Side-chain swaps in a minibinder against a Streptomyces F5/8 type C domain-containing protein

The target was an F5/8 type C domain-containing protein from Streptomyces.

Target sequence: MAGTPEVRALVPWFGDEPAATLDLKHGETDAEIGGEPQRVAARLAGRRPVEVKGKLTAKAPKGIEVRVPKQTTVPRGSRTEVPVDITVPKDTPAGEYEVPLTFGGQESTLTVRAFPRTGGPDLARTAKASSSGDETPDFPASAAGDGDPETRWSSPVEDGAWWQTELEKPVRLGQVVLSWQDAYASRYRIQVSADGRVWRTAATVTEGRGGRESVRMDAKDTRFVRVQGERRATEYGYSLWSVEAYAVADD

Starting binder sequence: MRRRRRRGEPLTAEDNRLLNRYIRQYRNSETPEGRQMAQLLQQFQASTDPDEQYALYQQARALAAVVSPNDNVLFQRLEDRLFGRRYRQ

Co-folded model of the target and the binder:
């Protein structure tokens, strides 16, 4: 512990406090194998009354390419975002990869989740949609899967409301793209099932922002896809202009 | 006075895109209230008079309680942009 007042001259005023702190806005990022470089932000916050210069370094594991700036300056008492560009080369196996980042002795780890490419048609277009209930008959479950961006499904005011669809045949599901109306879910899950009875979570979204959201997964033997609401972002129910579903591409 | 004139600005392209989506949905509604909503939104979209727009907005908002309460979030988004503090309070 810091000692008595007379020890202050022997113990620096700043003690063990770092010159800057390092954190990640999001500790995980999803990346497509063989895809374009994507950018995440590392955030640096200055803790000293002078500017801090240094290099954010990344220890990229085999199979992940990481590009960072050669030098970063954090203005005194300020915050700076540092771009971290991630590329997953074509031959990298699917899975999770940890990328330790360091700046000035501070460490934070980015998890890169590498997913296989998706392709083919929107599977929801030929699927049979249903829901936990519709707000009115004008906005049925089928309106979210019909490929018409001008129609929508709307739910009652219930956190646990859901929308689902039964695909024509089992697939390896790789992606669900949601186009939310302003009545959206701030937290929801994508659940999958082979038989419509036993469900598992393929992905969880904890910070839904509405609008168009792409959710990646790798869910084998998927015949049913459910958007399971958990928390409404507004005082209203859920409303979806569209839900699209894409299979993992066969290479 | 200046504040009132500020809120008389034309609808943005984004506003019109959203309104067109709602109008199309309601135009073929199975209920009279849904079809009435389409008409109100069309009148709202066509109006250039801020006081008329506000009156139509209030009618559309009241009707939303019957046809789709979820649509009130649209009106909440537009309210600050179009009508200002005077109309909201």
């Amino acid at each position: 512990m810091a000692g008595t007042p007379e020890v202050r001259a022997l113990v620096p005023w700043f003690g063990d406090e770092p010159a800057a702190t390092l954190d990640l806005k999001h500790g995980e990022t999803d990346a497509e194998i063989g895809g374009e470089p994507q950018r995440v932000a590392a955030r640096l916050a200055g803790r000293r009354p002078v500017e801090v210069k240094g290099k954010l370094t990344a220890k990229a594991p085999k199979g992940i390419e990481v590009r960072v700036p050669k030098q970063t300056t954090v203005p005194r008492g300020s915050r700076t975002e540092v771009p971290v560009d991630i590329t997953v080369p074509k031959d990298t196996p699917a899975g999770e990869y940890e990328v330790p980042l360091t700046f000035g002795g501070q460490e934070s780890t980015l998890t890169v989740r590498a997913f296989p490419r998706t392709g083919g048609p929107d599977l929801a277009r030929t699927a049979k949609a249903s829901s936990s209930g519709d707000e009115t008959p004008d906005f049925p479950a089928s309106a979210a899967g019909d490929g018409d961006p001008e129609t929508r499904w709307s739910s009652p005011v219930e956190d646990g409301a859901w929308w689902q669809t039964e695909l024509e045949k089992p697939v390896r599901l790789g992606q669900v793209v949601l186009s939310w109306q302003d009545a959206y879910a701030s937290r929801y899950r994508i659940q999958v099932s082979a038989d419509g009875r036993v469900w598992r979570t393929a992905a969880t979204v904890t910070e839904g922002r509405g609008g168009r959201e792409s959710v990646r997964m790798d869910a084998k033997d998927t015949r049913f896809v459910r958007v399971q609401g958990e928390r409404r972002a507004t005082e209203y129910g859920y409303s979806l202009w569209s839900v699209e579903a894409y299979a993992v591409a066969d290479d | 006075m200046r504040r009132r004139r500020r809120r008389g600005e034309p609808l943005t392209a984004e506003d019109n895109r959203l309104l067109n989506r709602y109008i199309r949905q309601y135009r073929n509604s199975e209920t009279p209230e849904g079809r009435q909503m389409a008409q109100l939104l069309q009148q709202f979209q066509a109006s250039t008079d801020p006081d008329e727009q506000y009156a139509l907005y209030q009618q559309a908002r009241a009707l939303a309680a019957v046809v789709s309460p979820n649509d009130n979030v649209l009106f909440q988004r537009l309210e600050d942009r179009l009508f200002g503090r005077r109309y909201r309070q």

All structures and changes in binding described here were computed predictions, and none was checked by experiment.

1. The swap S68D, in the binder loop leading into helix 4, made binding far less likely, by the model, than in the starting design, which served as the baseline. The serine had hydrogen-bonded to target E135 and rested against target F139. With aspartate, no reliable bound arrangement emerged. A negative charge beside E135 was probably a poor substitute for a small hydrogen-bond donor.

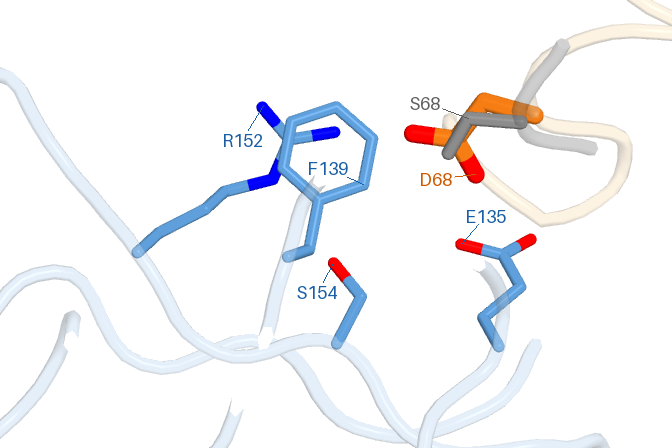
S68D laid onto the earlier design's pose, with the old side chain gray, the new one orange, and target E135, F139, R152 and S154 blue. In every panel, a dashed line is a polar contact in that particular model; some don't hold up in repeat predictions, and the text doesn't count them.

2. With D71N, in helix 4, the model rated the design far less likely to bind. The aspartate had formed a salt bridge with target R152 and a hydrogen bond with target Q181, whereas the variant could not be placed with confidence. Asparagine has nearly the same shape, which suggested that the charge mattered.

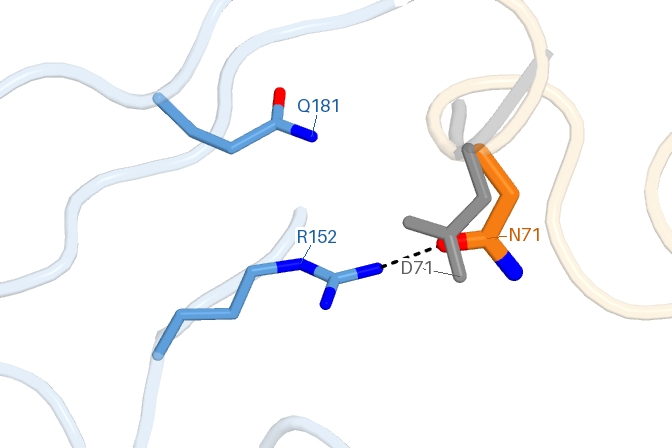
D71N beside target R152 and Q181.

3. Y26F, in helix 1, lowered the predicted likelihood of binding. The tyrosine had leaned on target F139, and the variant's position on the target was uncertain. Since phenylalanine keeps the ring and lacks only the hydroxyl, that contact did not explain the loss.

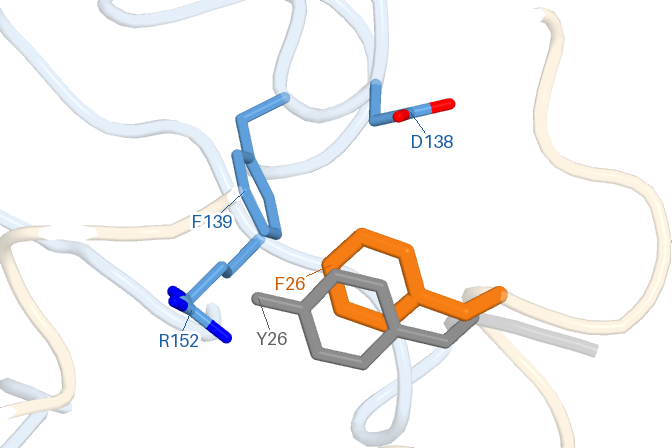
Y26F with target D138, F139 and R152.

4. The design carrying S68W was far less likely to bind, by the model. No dependable complex was found once tryptophan replaced the loop serine next to target E135 and F139. A large ring might have suited F139 in principle, but this result and that of S68D pointed to a preference for a small, neutral side chain.

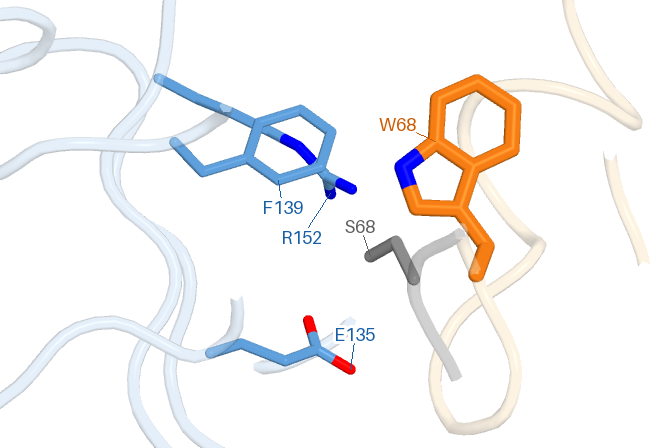
S68W near target E135, F139 and R152.

5. R24L, in helix 1, left the modelled chance of binding about the same, and the baseline stood. Leucine still lay against target E150 but could not form the arginine's salt bridge to it. Binder R21 also lost its packing with target E150, and binder Y22 with target W241. The salt bridge from position 24 therefore seemed dispensable.

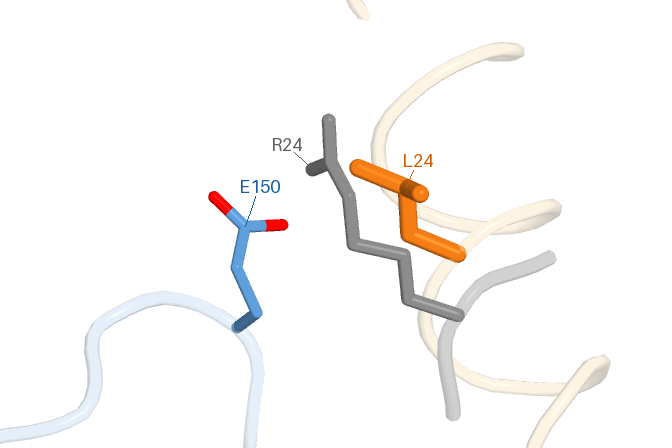
R24L next to target E150.

6. After Y22D, in helix 1, the model judged binding about as likely as before, and the swap was not kept. The tyrosine had packed against target R152 and W241 and hydrogen-bonded to target Q181; aspartate instead formed a salt bridge with R152. Among other shifts, binder Q25 left R152 and bonded to the backbone of target D138. The new charge pair may have offset the missing ring.

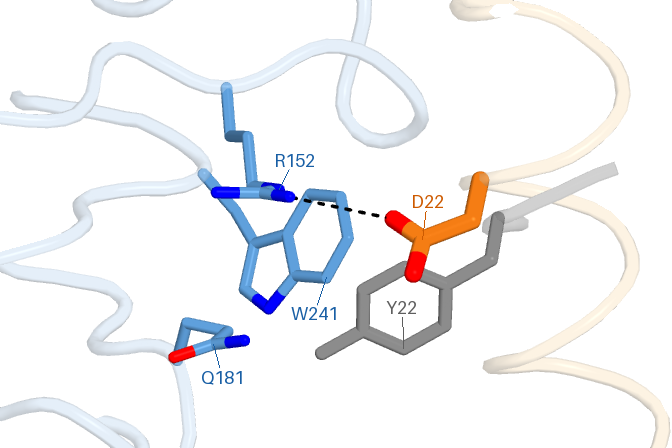
Y22D among target R152, Q181 and W241.

7. R21W, also in helix 1, gave a design less likely to bind, by the model. The arginine had hydrogen-bonded to the backbone of target P149 while lying along target E150 and W241. The variant had no well-defined placement. A rigid, neutral ring was perhaps less suited to this acidic neighbourhood than a flexible, positive side chain.

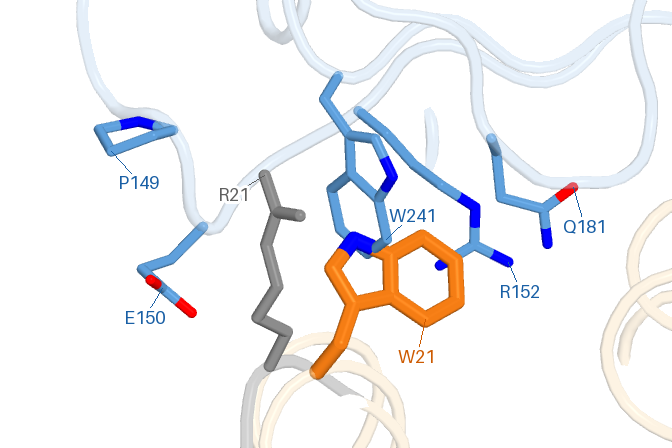
R21W laid onto the earlier pose, with target P149, E150 and W241.

8. Predicted binding became far less likely with N70E, near the start of helix 4. The asparagine had nestled among target E135, A183, Y236 and G237, hydrogen-bonding to E135 and to the backbone of target S155 and G237. Glutamate yielded no trustworthy complex. Its extra length, negative charge and lack of a side-chain donor could each have counted against it.

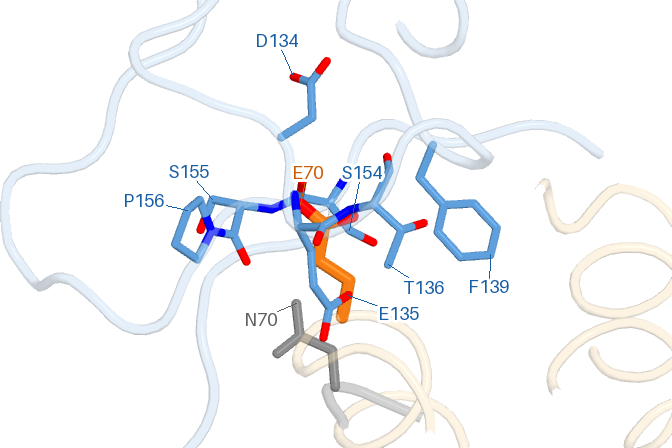
N70E laid onto the earlier pose, with target E135, S154 and S155.

9. S29R, in the loop after helix 1, made the design less likely to bind in the model. The serine had hydrogen-bonded to target D138. Although arginine could in principle pair with that acid, the variant's bound position was unresolved. The short hydroxyl side chain possibly fitted the local geometry better.

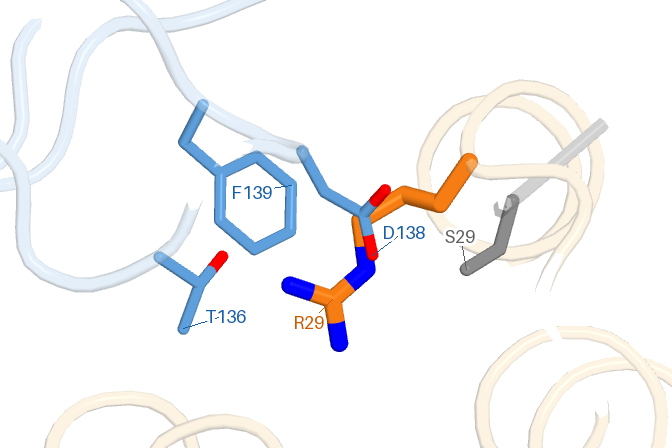
S29R laid onto the earlier pose, with target T136, D138 and F139.

10. The helix 1 swap Q25H left the computed likelihood of binding essentially unchanged and was not adopted. Histidine kept the glutamine's contact with target F139 but traded its interactions with target R152 for a hydrogen bond to the backbone of target E150. Nearby, binder Y26 switched from F139 to R152, and binder S29 lost its bond to target D138. Gains and losses apparently cancelled.

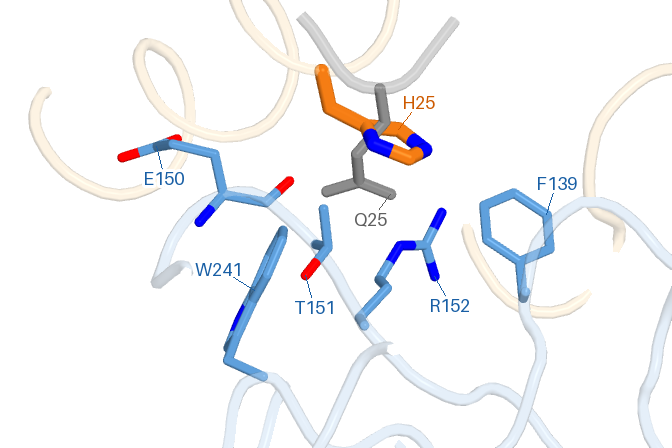
Q25H with target F139, E150 and R152.

11. With Q25N, the design was more likely to bind, by the model, and became the baseline. Like glutamine, asparagine touched target F139 and hydrogen-bonded to target R152. It no longer packed against R152, but it met target W241 and bonded to the backbone of target E150. The shorter amide seemed able to combine hydrogen bonds that glutamine and histidine had made only separately.

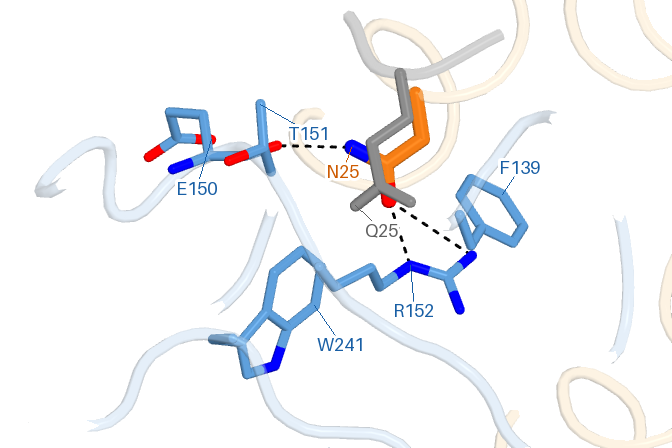
Q25N with target F139, E150, R152 and W241.

12. N70D, made on the new baseline, was far less likely to bind according to the model. The asparagine had hydrogen-bonded to target E135 and the backbone of target S155, G237 and Y238; with aspartate, the complex was uncertain. Because the two side chains are similar in size, the probable cause was exchanging an amide donor for a negative charge near E135.

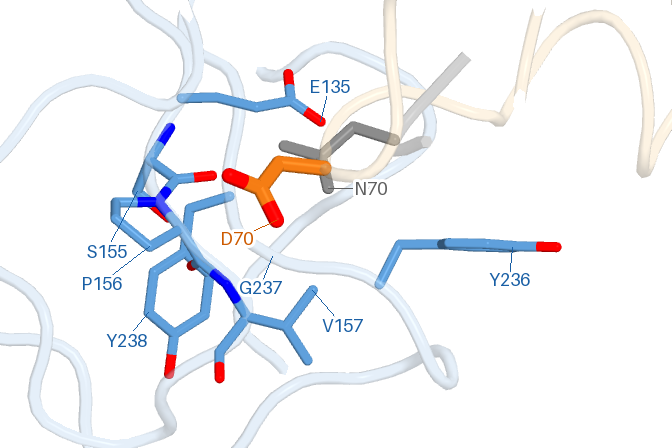
N70D laid onto the earlier pose, with target E135, S155, G237 and Y238.

13. N72I, in helix 4, raised the predicted likelihood of binding and joined Q25N in the baseline. Both old and new side chains lay against target Y236. Binder V73 gained contact with target T234, while binder N70 lost its side-chain bond to target E135 and its contact with Y236. A branched hydrocarbon plausibly made a better partner for the tyrosine ring than a polar amide.

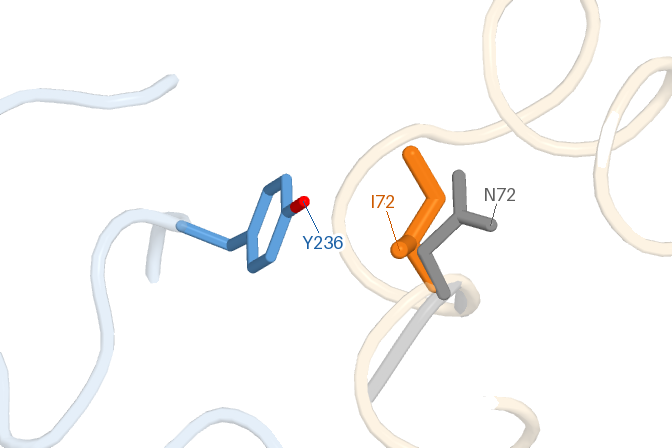
N72I beside target Y236.

14. The model found the N25V design less likely to bind than the baseline, so asparagine stayed. Valine preserved the contact with target F139 but lost that with target W241, along with the hydrogen bonds to target R152 and the E150 backbone. New bonds from binder S68 to target R152 and binder N70 to target S239 evidently did not compensate. Position 25 appeared to benefit from a polar group.

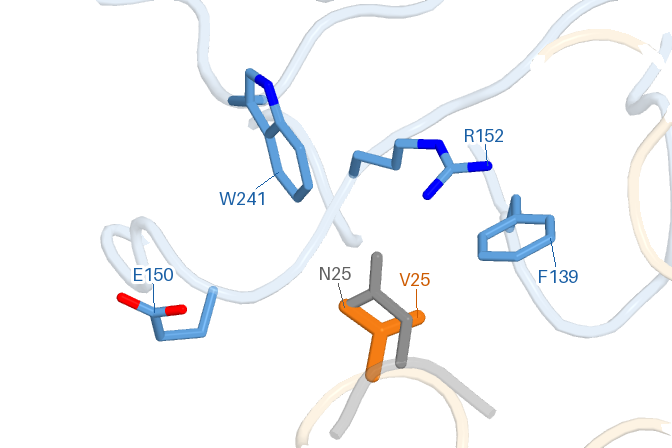
N25V with target F139, E150, R152 and W241.

15. D71E sharply reduced the modelled chance of binding and was set aside. The aspartate had engaged target R152 and Q181, but glutamate gave no convincing bound structure despite having the same charge. Taken with D71N, this implied that the site required both a negative charge and a short reach.

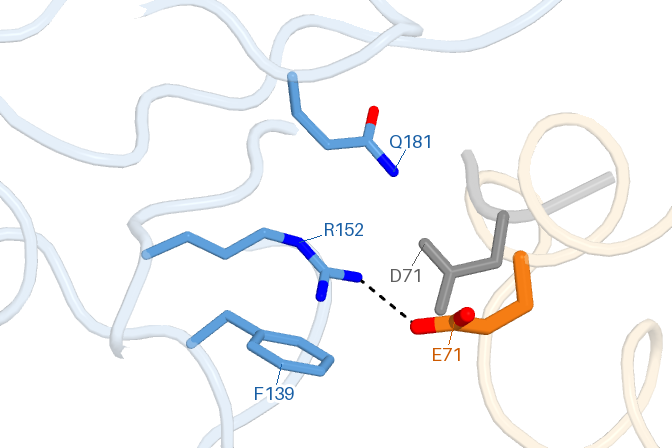
D71E near target F139, R152 and Q181.

16. Y22A produced a design far less likely to bind, by the model, and the baseline held. In that baseline, the tyrosine hydrogen-bonded to target Q181 and rested on target W241, whereas alanine made no lasting contact with the target. Aspartate had been tolerated on the starting design, so the position seemed to need some hold on the target, though not necessarily through a ring.

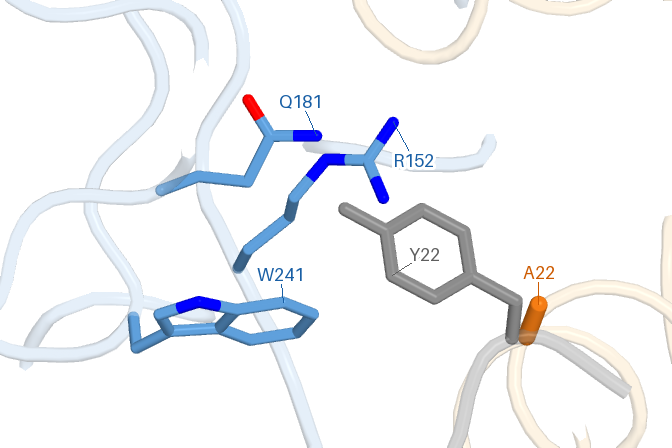
Y22A with target R152, Q181 and W241.

17. With N70H, binding was predicted to be far less likely, and the swap was dropped. Histidine kept the hydrogen bonds to the backbone of target S155 and G237, added one to target S239 and touched more of the surrounding surface. However, the bonds to target E135 and the Y238 backbone disappeared, as did binder P69's contact with E135 and binder R21's salt bridge to target E150. The larger ring may have disturbed a precise fit.

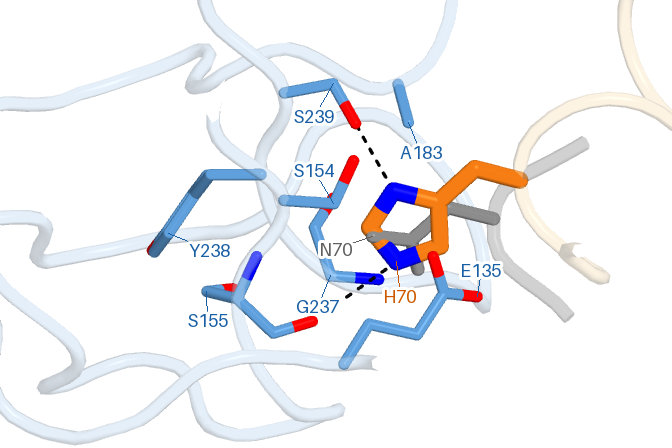
N70H among target E135, S155, G237, Y238 and S239.

18. L74F, in helix 4, made the design more likely to bind, by the model, and was carried into the baseline. Leucine and phenylalanine alike only grazed target D182, so the contacts did not explain the gain.

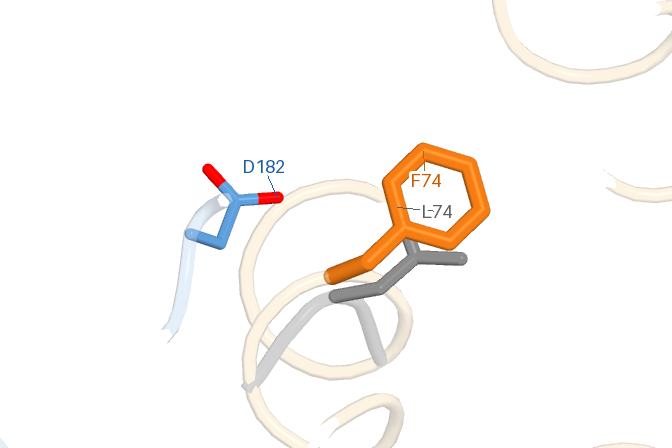
L74F near target D182.

The best design combined Q25N, N72I and L74F. By the model, it was far more likely to bind than the starting design, and its interface was predicted with confidence.

Final binder sequence: MRRRRRRGEPLTAEDNRLLNRYIRNYRNSETPEGRQMAQLLQQFQASTDPDEQYALYQQARALAAVVSPNDIVFFQRLEDRLFGRRYRQ

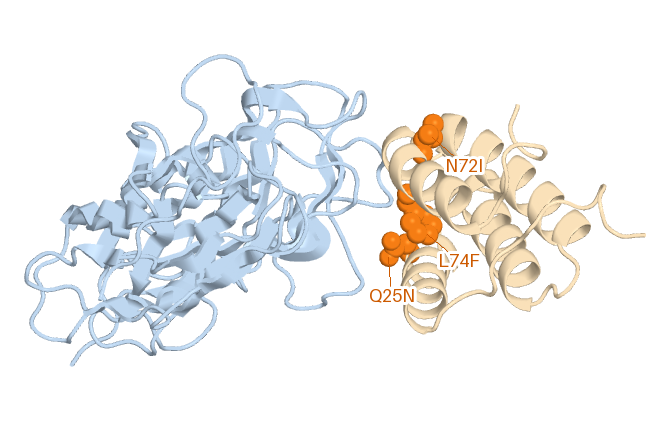
The whole final complex, with the target pale blue, the binder pale orange, and the side chains changed by Q25N, N72I and L74F as orange spheres.

The predictions favored closely fitted polar side chains around the start of binder helix 4: a small, neutral S68 beside target E135, the amide of N70 against the target backbone at S155, G237 and Y238, and the short acid D71 paired with target R152. Every swap tried at these positions carried a large predicted cost, so the changes to avoid were acids or added bulk at 68 and 70, and a neutral or longer side chain at 71. Further along the helix, the model preferred hydrophobic isoleucine at 72 against target Y236 and, for unclear reasons, phenylalanine at 74.

On binder helix 1, the predictions favored asparagine at 25, linking target R152 with the E150 backbone, and a side chain at 22 able to engage the target, whether tyrosine or aspartate. They also favored keeping binder R21, Y26 and the adjoining loop's S29, while position 24 tolerated the loss of its charge. Alanine at 22 was strongly disfavored, and tryptophan at 21, valine at 25, phenylalanine at 26 and arginine at 29 each made predicted binding less likely.